# Fitting an antibody Fv to an Amycolatopsis glyoxalase

The starting antibody covered a patch of the Amycolatopsis glyoxalase made of a helix, neighbouring strands and their loops, where exposed acidic and basic side chains lay among hydrophobic ones. All structures and binding outcomes here were computed, not measured.

Target sequence: MFLNSLDHYNIETDNLGSTVSFYRDVLGMTLGDRPALEVKGAWLCIAGHAVVHVNEVGENRVARTGPIDHVAFEAQDFEGLCRRLDELRIPYDTVDSRPRLPLRQVYVFDPNLIRLELNFRGD

Starting Fv: VH: EVQLQESGPGLVKPGGSLSLSCAASGFTFSNNLMSWVRQTPERGLEWVAYISLTGAAYYAPSTVKGRFTVSRDNAKNTLYLQMNSLTSEDTAVYYCAAKGSTLPGILVYWGQGTLVTVSS VL: DIQMTQSPASLSASVGDRVTITCRASENVRYFVAWYQQKPGKSPKLLVYNANNLQEGVPSRFSGSGSGTDFSLTISSLQPEDFATYYCQHYMLPPRTFGSGTKLEIK

Numbering is sequential along each chain. H: and L: mark the antibody's heavy and light chains, and unprefixed residues belong to the target. The heavy chain lay over helix residue D86 and the stretch from R89 to D96, while the light chain reached D69, P91, D93, F109, L113 and R115. The starting design served as the first lead.

## 1. H:52 and L:28

Changing S to T at position H:52 and N to Y at position L:28 was predicted to be beneficial. In CDR-H2, threonine kept the serine's hydrogen bond to D86 and contact with Y92, and added packing against D86. In CDR-L1, tyrosine reached R64, where asparagine had made no stable contact. Either could have helped, and both were carried forward.

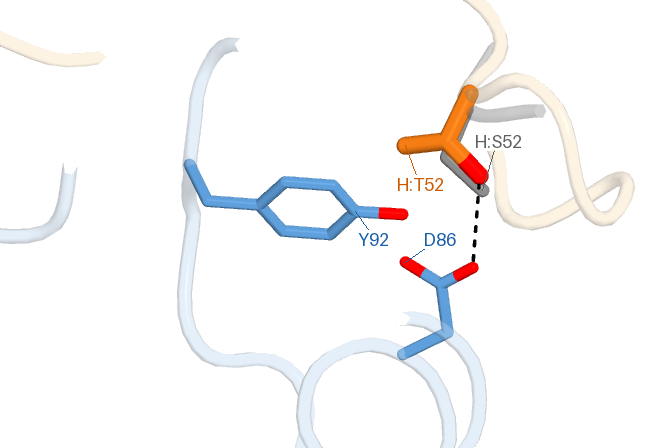
S to T at position H:52 beside D86 and Y92, with the old side chain gray, the new one orange and target residues blue. Here and below, any dashes link polar atoms that lie close in one sampled model; the text follows the consensus of the predictions, so the two can differ.

## 2. H:50 and H:102

The next candidate, Y to V at position H:50 with T to Y at position H:102, was predicted to be strongly deleterious. Valine lost a glancing contact with P91 and Y92, while the new CDR-H3 tyrosine leaned on R100. Elsewhere H:L33 gained T94, but L:R30 left F109 and L:Y31 lost its hydrogen bond to R115, suggesting a disturbed overall fit.

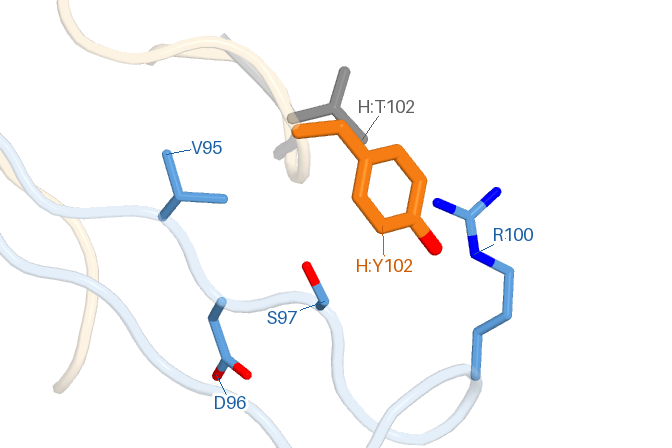
T to Y at position H:102, with V95, D96, S97 and R100.

## 3. L:28 and L:96

Y to K at position L:28 plus R to E at position L:96 was also predicted to be strongly deleterious. The R64 packing and the CDR-L3 salt bridge to D93 both vanished, plausibly because each new residue matched its former partner's charge. H:K99 took over the bridge to D93 but gave up the T94 backbone.

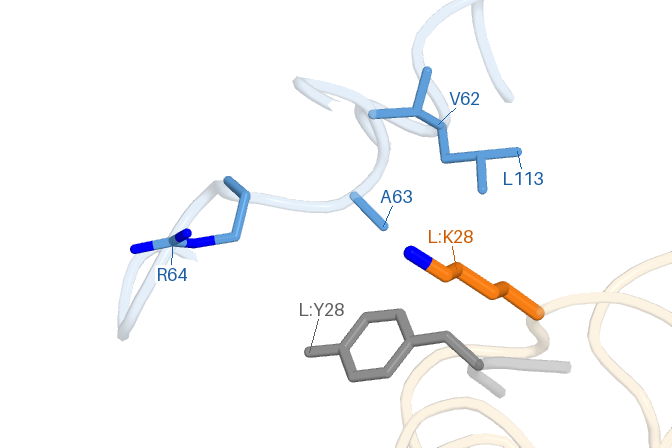
Y to K at position L:28, with V62, A63, R64 and L113.

## 4. H:102 and H:103

Two CDR-H3 edits, T to R at position H:102 and L to I at position H:103, were predicted to be roughly neutral. Both original residues had only brushed V95; arginine still did, and isoleucine drew away. H:T52 stopped packing on D86 without evident cost. The current lead stayed.

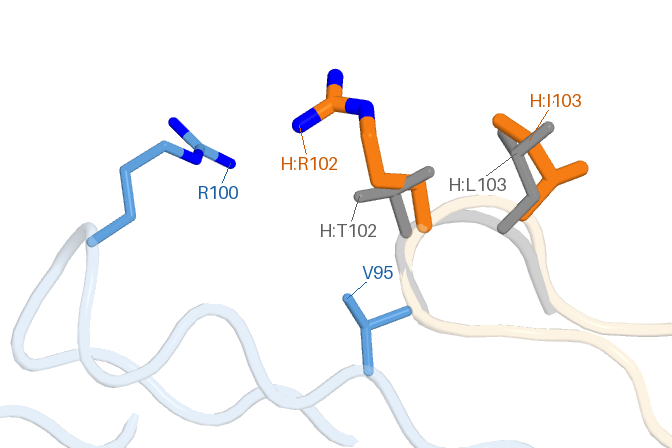
T to R at position H:102 and L to I at position H:103, with V95 and R100.

## 5. H:101 and L:94

Together, S to G at position H:101 and P to E at position L:94 were predicted to be deleterious. Glycine grazed V95 and D96 as serine had, and glutamate still lay against P91, although L:R30 left F109. These contacts explained little; both edits may have made their loops more flexible.

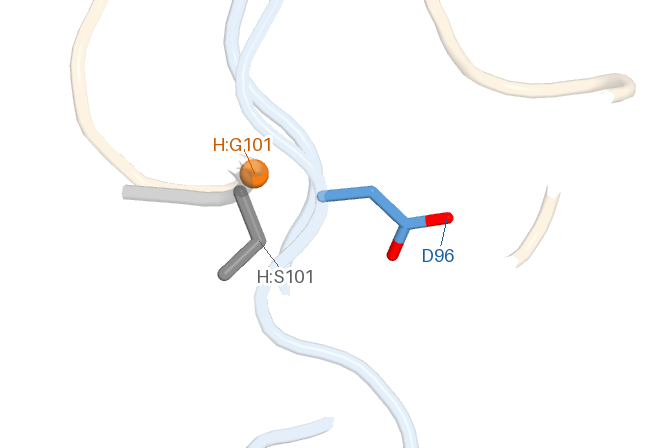
S to G at position H:101, with D96.

## 6. H:56 and L:28

A to D at position H:56, paired with Y to I at position L:28, was predicted to be highly deleterious. The complex could not be modelled reliably. The alanine had rested against D86, so an aspartate there probably met repulsion, but the ring that lay on R64 was removed too.

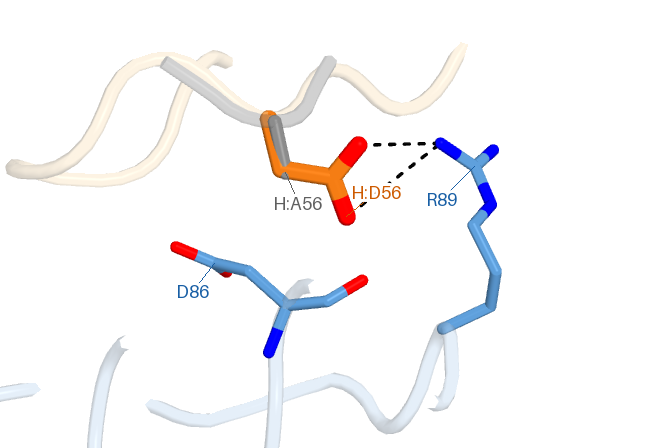
A to D at position H:56, with D86 and R89.

## 7. H:53 and L:28

For L to W at position H:53 with Y to Q at position L:28, the predicted effect was strongly deleterious. No trustworthy binding orientation emerged. The leucine had nestled against F78 and T94, where tryptophan may have been too bulky, though losing the tyrosine could also have been responsible.

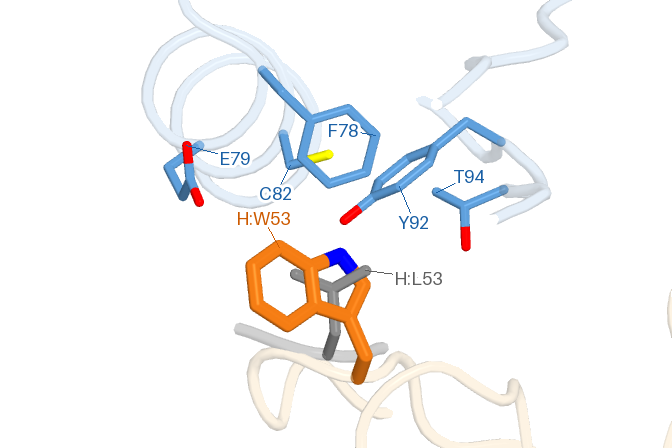
L to W at position H:53, with F78, E79, C82, Y92 and T94.

## 8. H:99 and L:32

Although chemically conservative, K to R at position H:99 and F to L at position L:32 were predicted to be deleterious. Arginine failed to reproduce the lysine's hydrogen bond to the T94 backbone, and leucine only skimmed F109 and R115, against which phenylalanine had packed. Side-chain shape seemed to matter beyond charge or hydrophobicity.

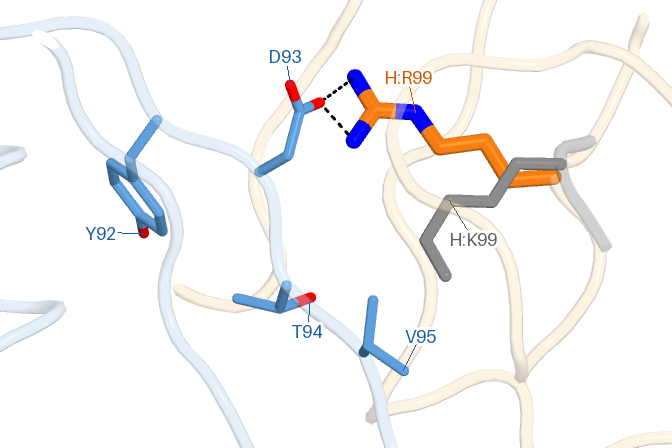
K to R at position H:99, with Y92, D93, T94 and V95.

## 9. H:31 and H:52

N to D at position H:31 with T to S at position H:52 was predicted to be about neutral. In CDR-H1, aspartate traded a hydrogen bond to D96 for a salt bridge to R98, perhaps offset by D96's nearby negative charge. Serine still hydrogen-bonded to D86, with less packing. Neither edit was kept.

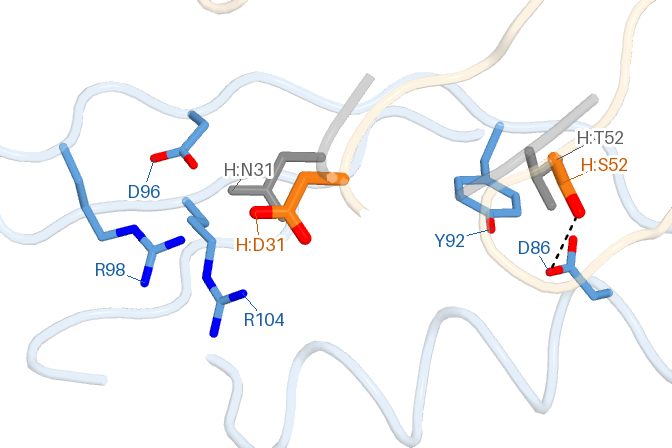
N to D at position H:31 and T to S at position H:52, with D86, Y92, D96, R98 and R104.

## 10. L:28 and L:31

The CDR-L1 edits Y to R at position L:28 and Y to L at position L:31 were predicted to be severely deleterious. The placement was too uncertain to read new contacts. Leucine could not supply L:Y31's hydrogen bonds to D69 and R115, and arginine would presumably have faced a like charge in R64.

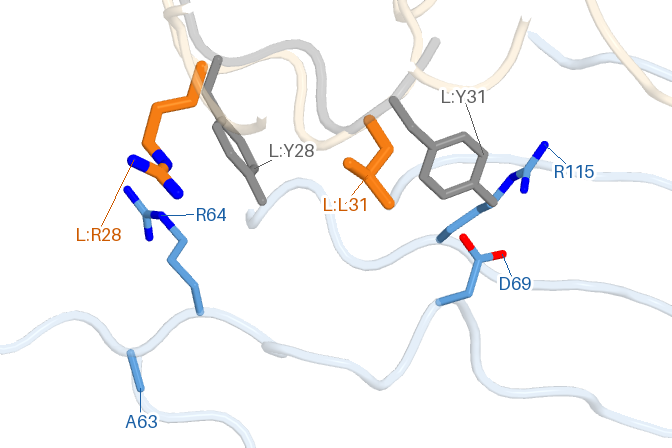
Y to R at position L:28 and Y to L at position L:31, with A63, R64, D69 and R115.

## 11. L:29 and L:53

V to I at position L:29 and N to K at position L:53, in CDR-L1 and CDR-L2, were predicted to be beneficial. Neither position steadily touched the target before or after, and L:R30 even lost its packing on F109, so the contacts did not explain the gain. This candidate became the current lead.

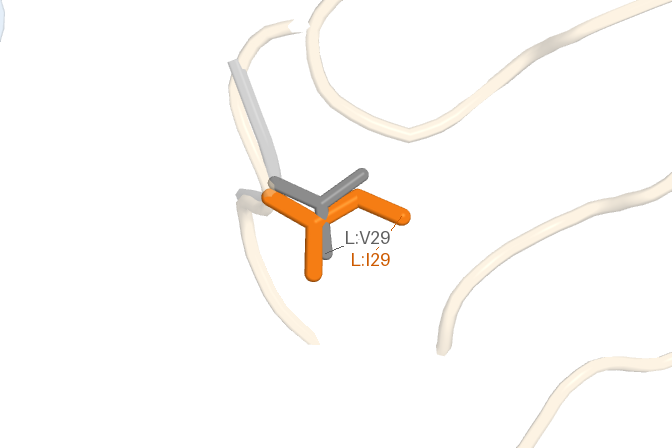
V to I at position L:29, with no target residue close enough to draw.

## 12. H:53 and L:28

Combining L to S at position H:53 with Y to R at position L:28 was predicted to be strongly deleterious. The antibody found no dependable position on the target. Serine was probably too small and polar to replace leucine against T94, and the tyrosine on R64 was gone as well.

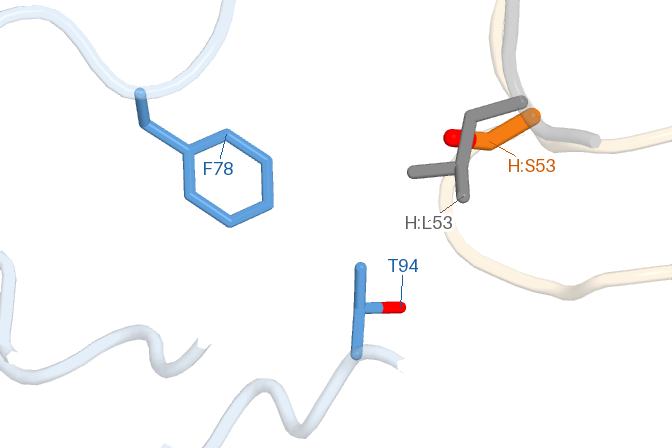
L to S at position H:53, laid onto the earlier design's pose, with F78 and T94.

## 13. H:31 and H:33

In CDR-H1, N to Q at position H:31 and L to F at position H:33 were predicted to be beneficial. The longer glutamine packed on D96 and hydrogen-bonded to R104 instead of D96. Phenylalanine spread across Y92, D93 and T94, apparently filling space that leucine had left. L:R30 regained F109 and L:L93 met P91. Both edits entered the current lead.

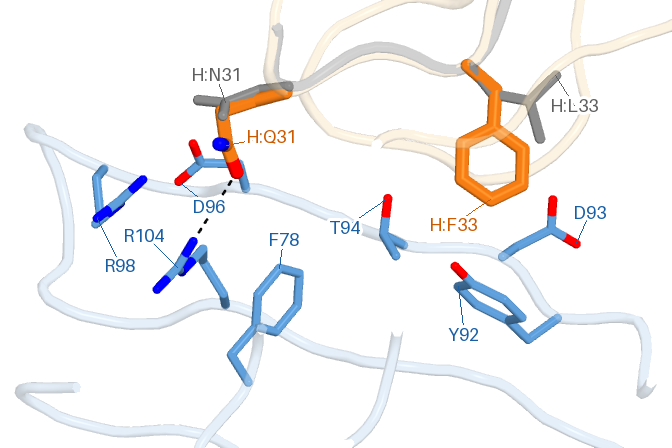
N to Q at position H:31 and L to F at position H:33, with F78, Y92, D93, T94, D96, R98 and R104.

## 14. H:53 and L:31

L to D at position H:53 alongside Y to R at position L:31 was predicted to be highly deleterious. Aspartate abandoned F78, a poor partner for a charge, and only brushed Y92 and T94. Arginine held neither D69 nor R115, perhaps repelled by the latter. The hydrogen bonds from H:Q31 to R104 and H:T52 to D86 also broke.

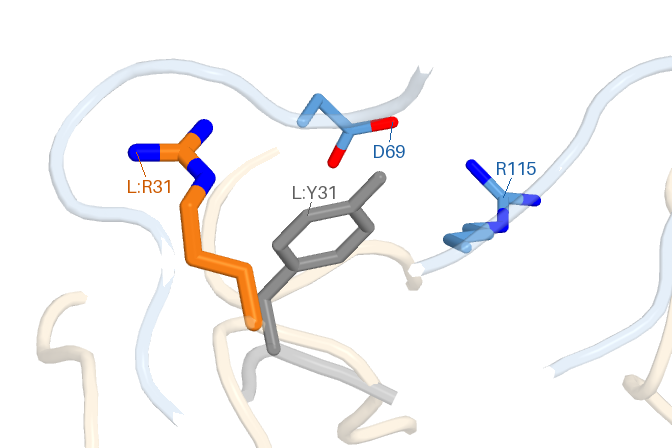
Y to R at position L:31, with D69 and R115.

## 15. H:33 and H:101

A candidate carrying F to Y at position H:33 and S to D at position H:101 was predicted to be deleterious. Tyrosine hydrogen-bonded to the Y92 backbone but lost T94. Aspartate made a backbone-to-backbone hydrogen bond with D96, which serine had only grazed, while H:Q31 slipped off D96 and L:L93 off P91. Lost packing, or an acid beside D96, may have outweighed the new bonds.

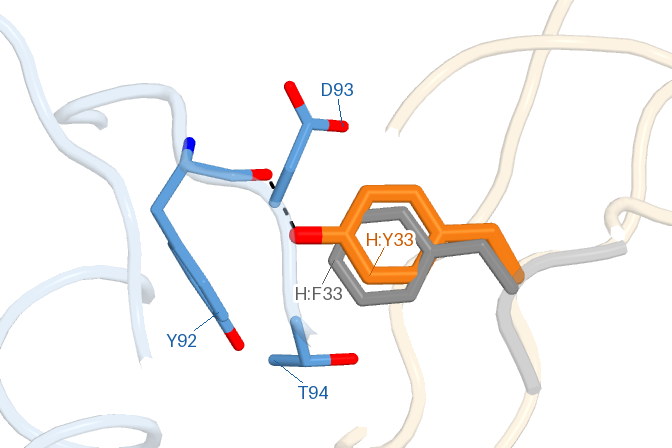
F to Y at position H:33, with Y92, D93 and T94.

## What this target wants

Candidate 13 was best overall, predicted to bind far better than the start through a confidently modelled interface. It carried H:Q31, H:F33, H:T52, L:Y28, L:I29 and L:K53.

Final Fv: VH: EVQLQESGPGLVKPGGSLSLSCAASGFTFSQNFMSWVRQTPERGLEWVAYITLTGAAYYAPSTVKGRFTVSRDNAKNTLYLQMNSLTSEDTAVYYCAAKGSTLPGILVYWGQGTLVTVSS VL: DIQMTQSPASLSASVGDRVTITCRASEYIRYFVAWYQQKPGKSPKLLVYNANKLQEGVPSRFSGSGSGTDFSLTISSLQPEDFATYYCQHYMLPPRTFGSGTKLEIK

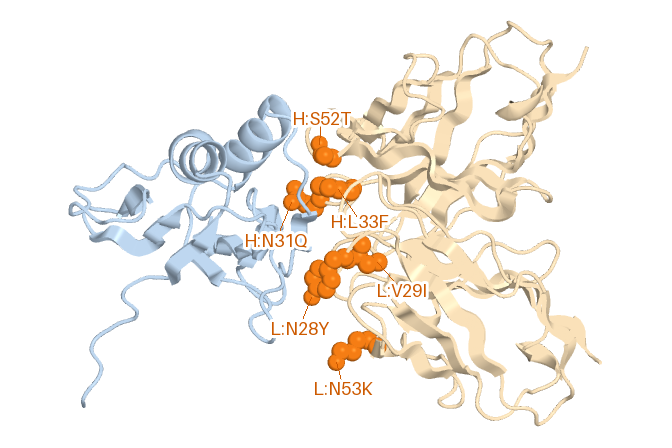
The final complex, with the target pale blue, the binder pale orange and side chains that differ from the start as orange spheres.

Because edits came in pairs, preferences at single positions remain inferences. On the heavy chain, the predictions favored small hydroxyl side chains at H:52 and H:54 to engage D86, with alanine beside them at H:56. They favored leucine at H:53 against F78, phenylalanine at H:33 over Y92 to T94, lysine at H:99 for the T94 backbone, and glutamine at H:31 reaching R104. H:Y58 and H:P104 supplied further packing.

On the light chain, they favored aromatic rings near the target's arginines: L:Y28 on R64, L:Y31 bridging D69 and R115, and L:F32 on F109 and R115. L:R96 paired with D93, L:R30 hydrogen-bonded to T65 and nearby backbone, and L:M92 to L:P94 provided hydrophobic cover for F109, L113 and P91.

The predictions generally disfavored removing those rings, making H:53 bulky or polar, and placing like charges against D86, D93, R64 or R115.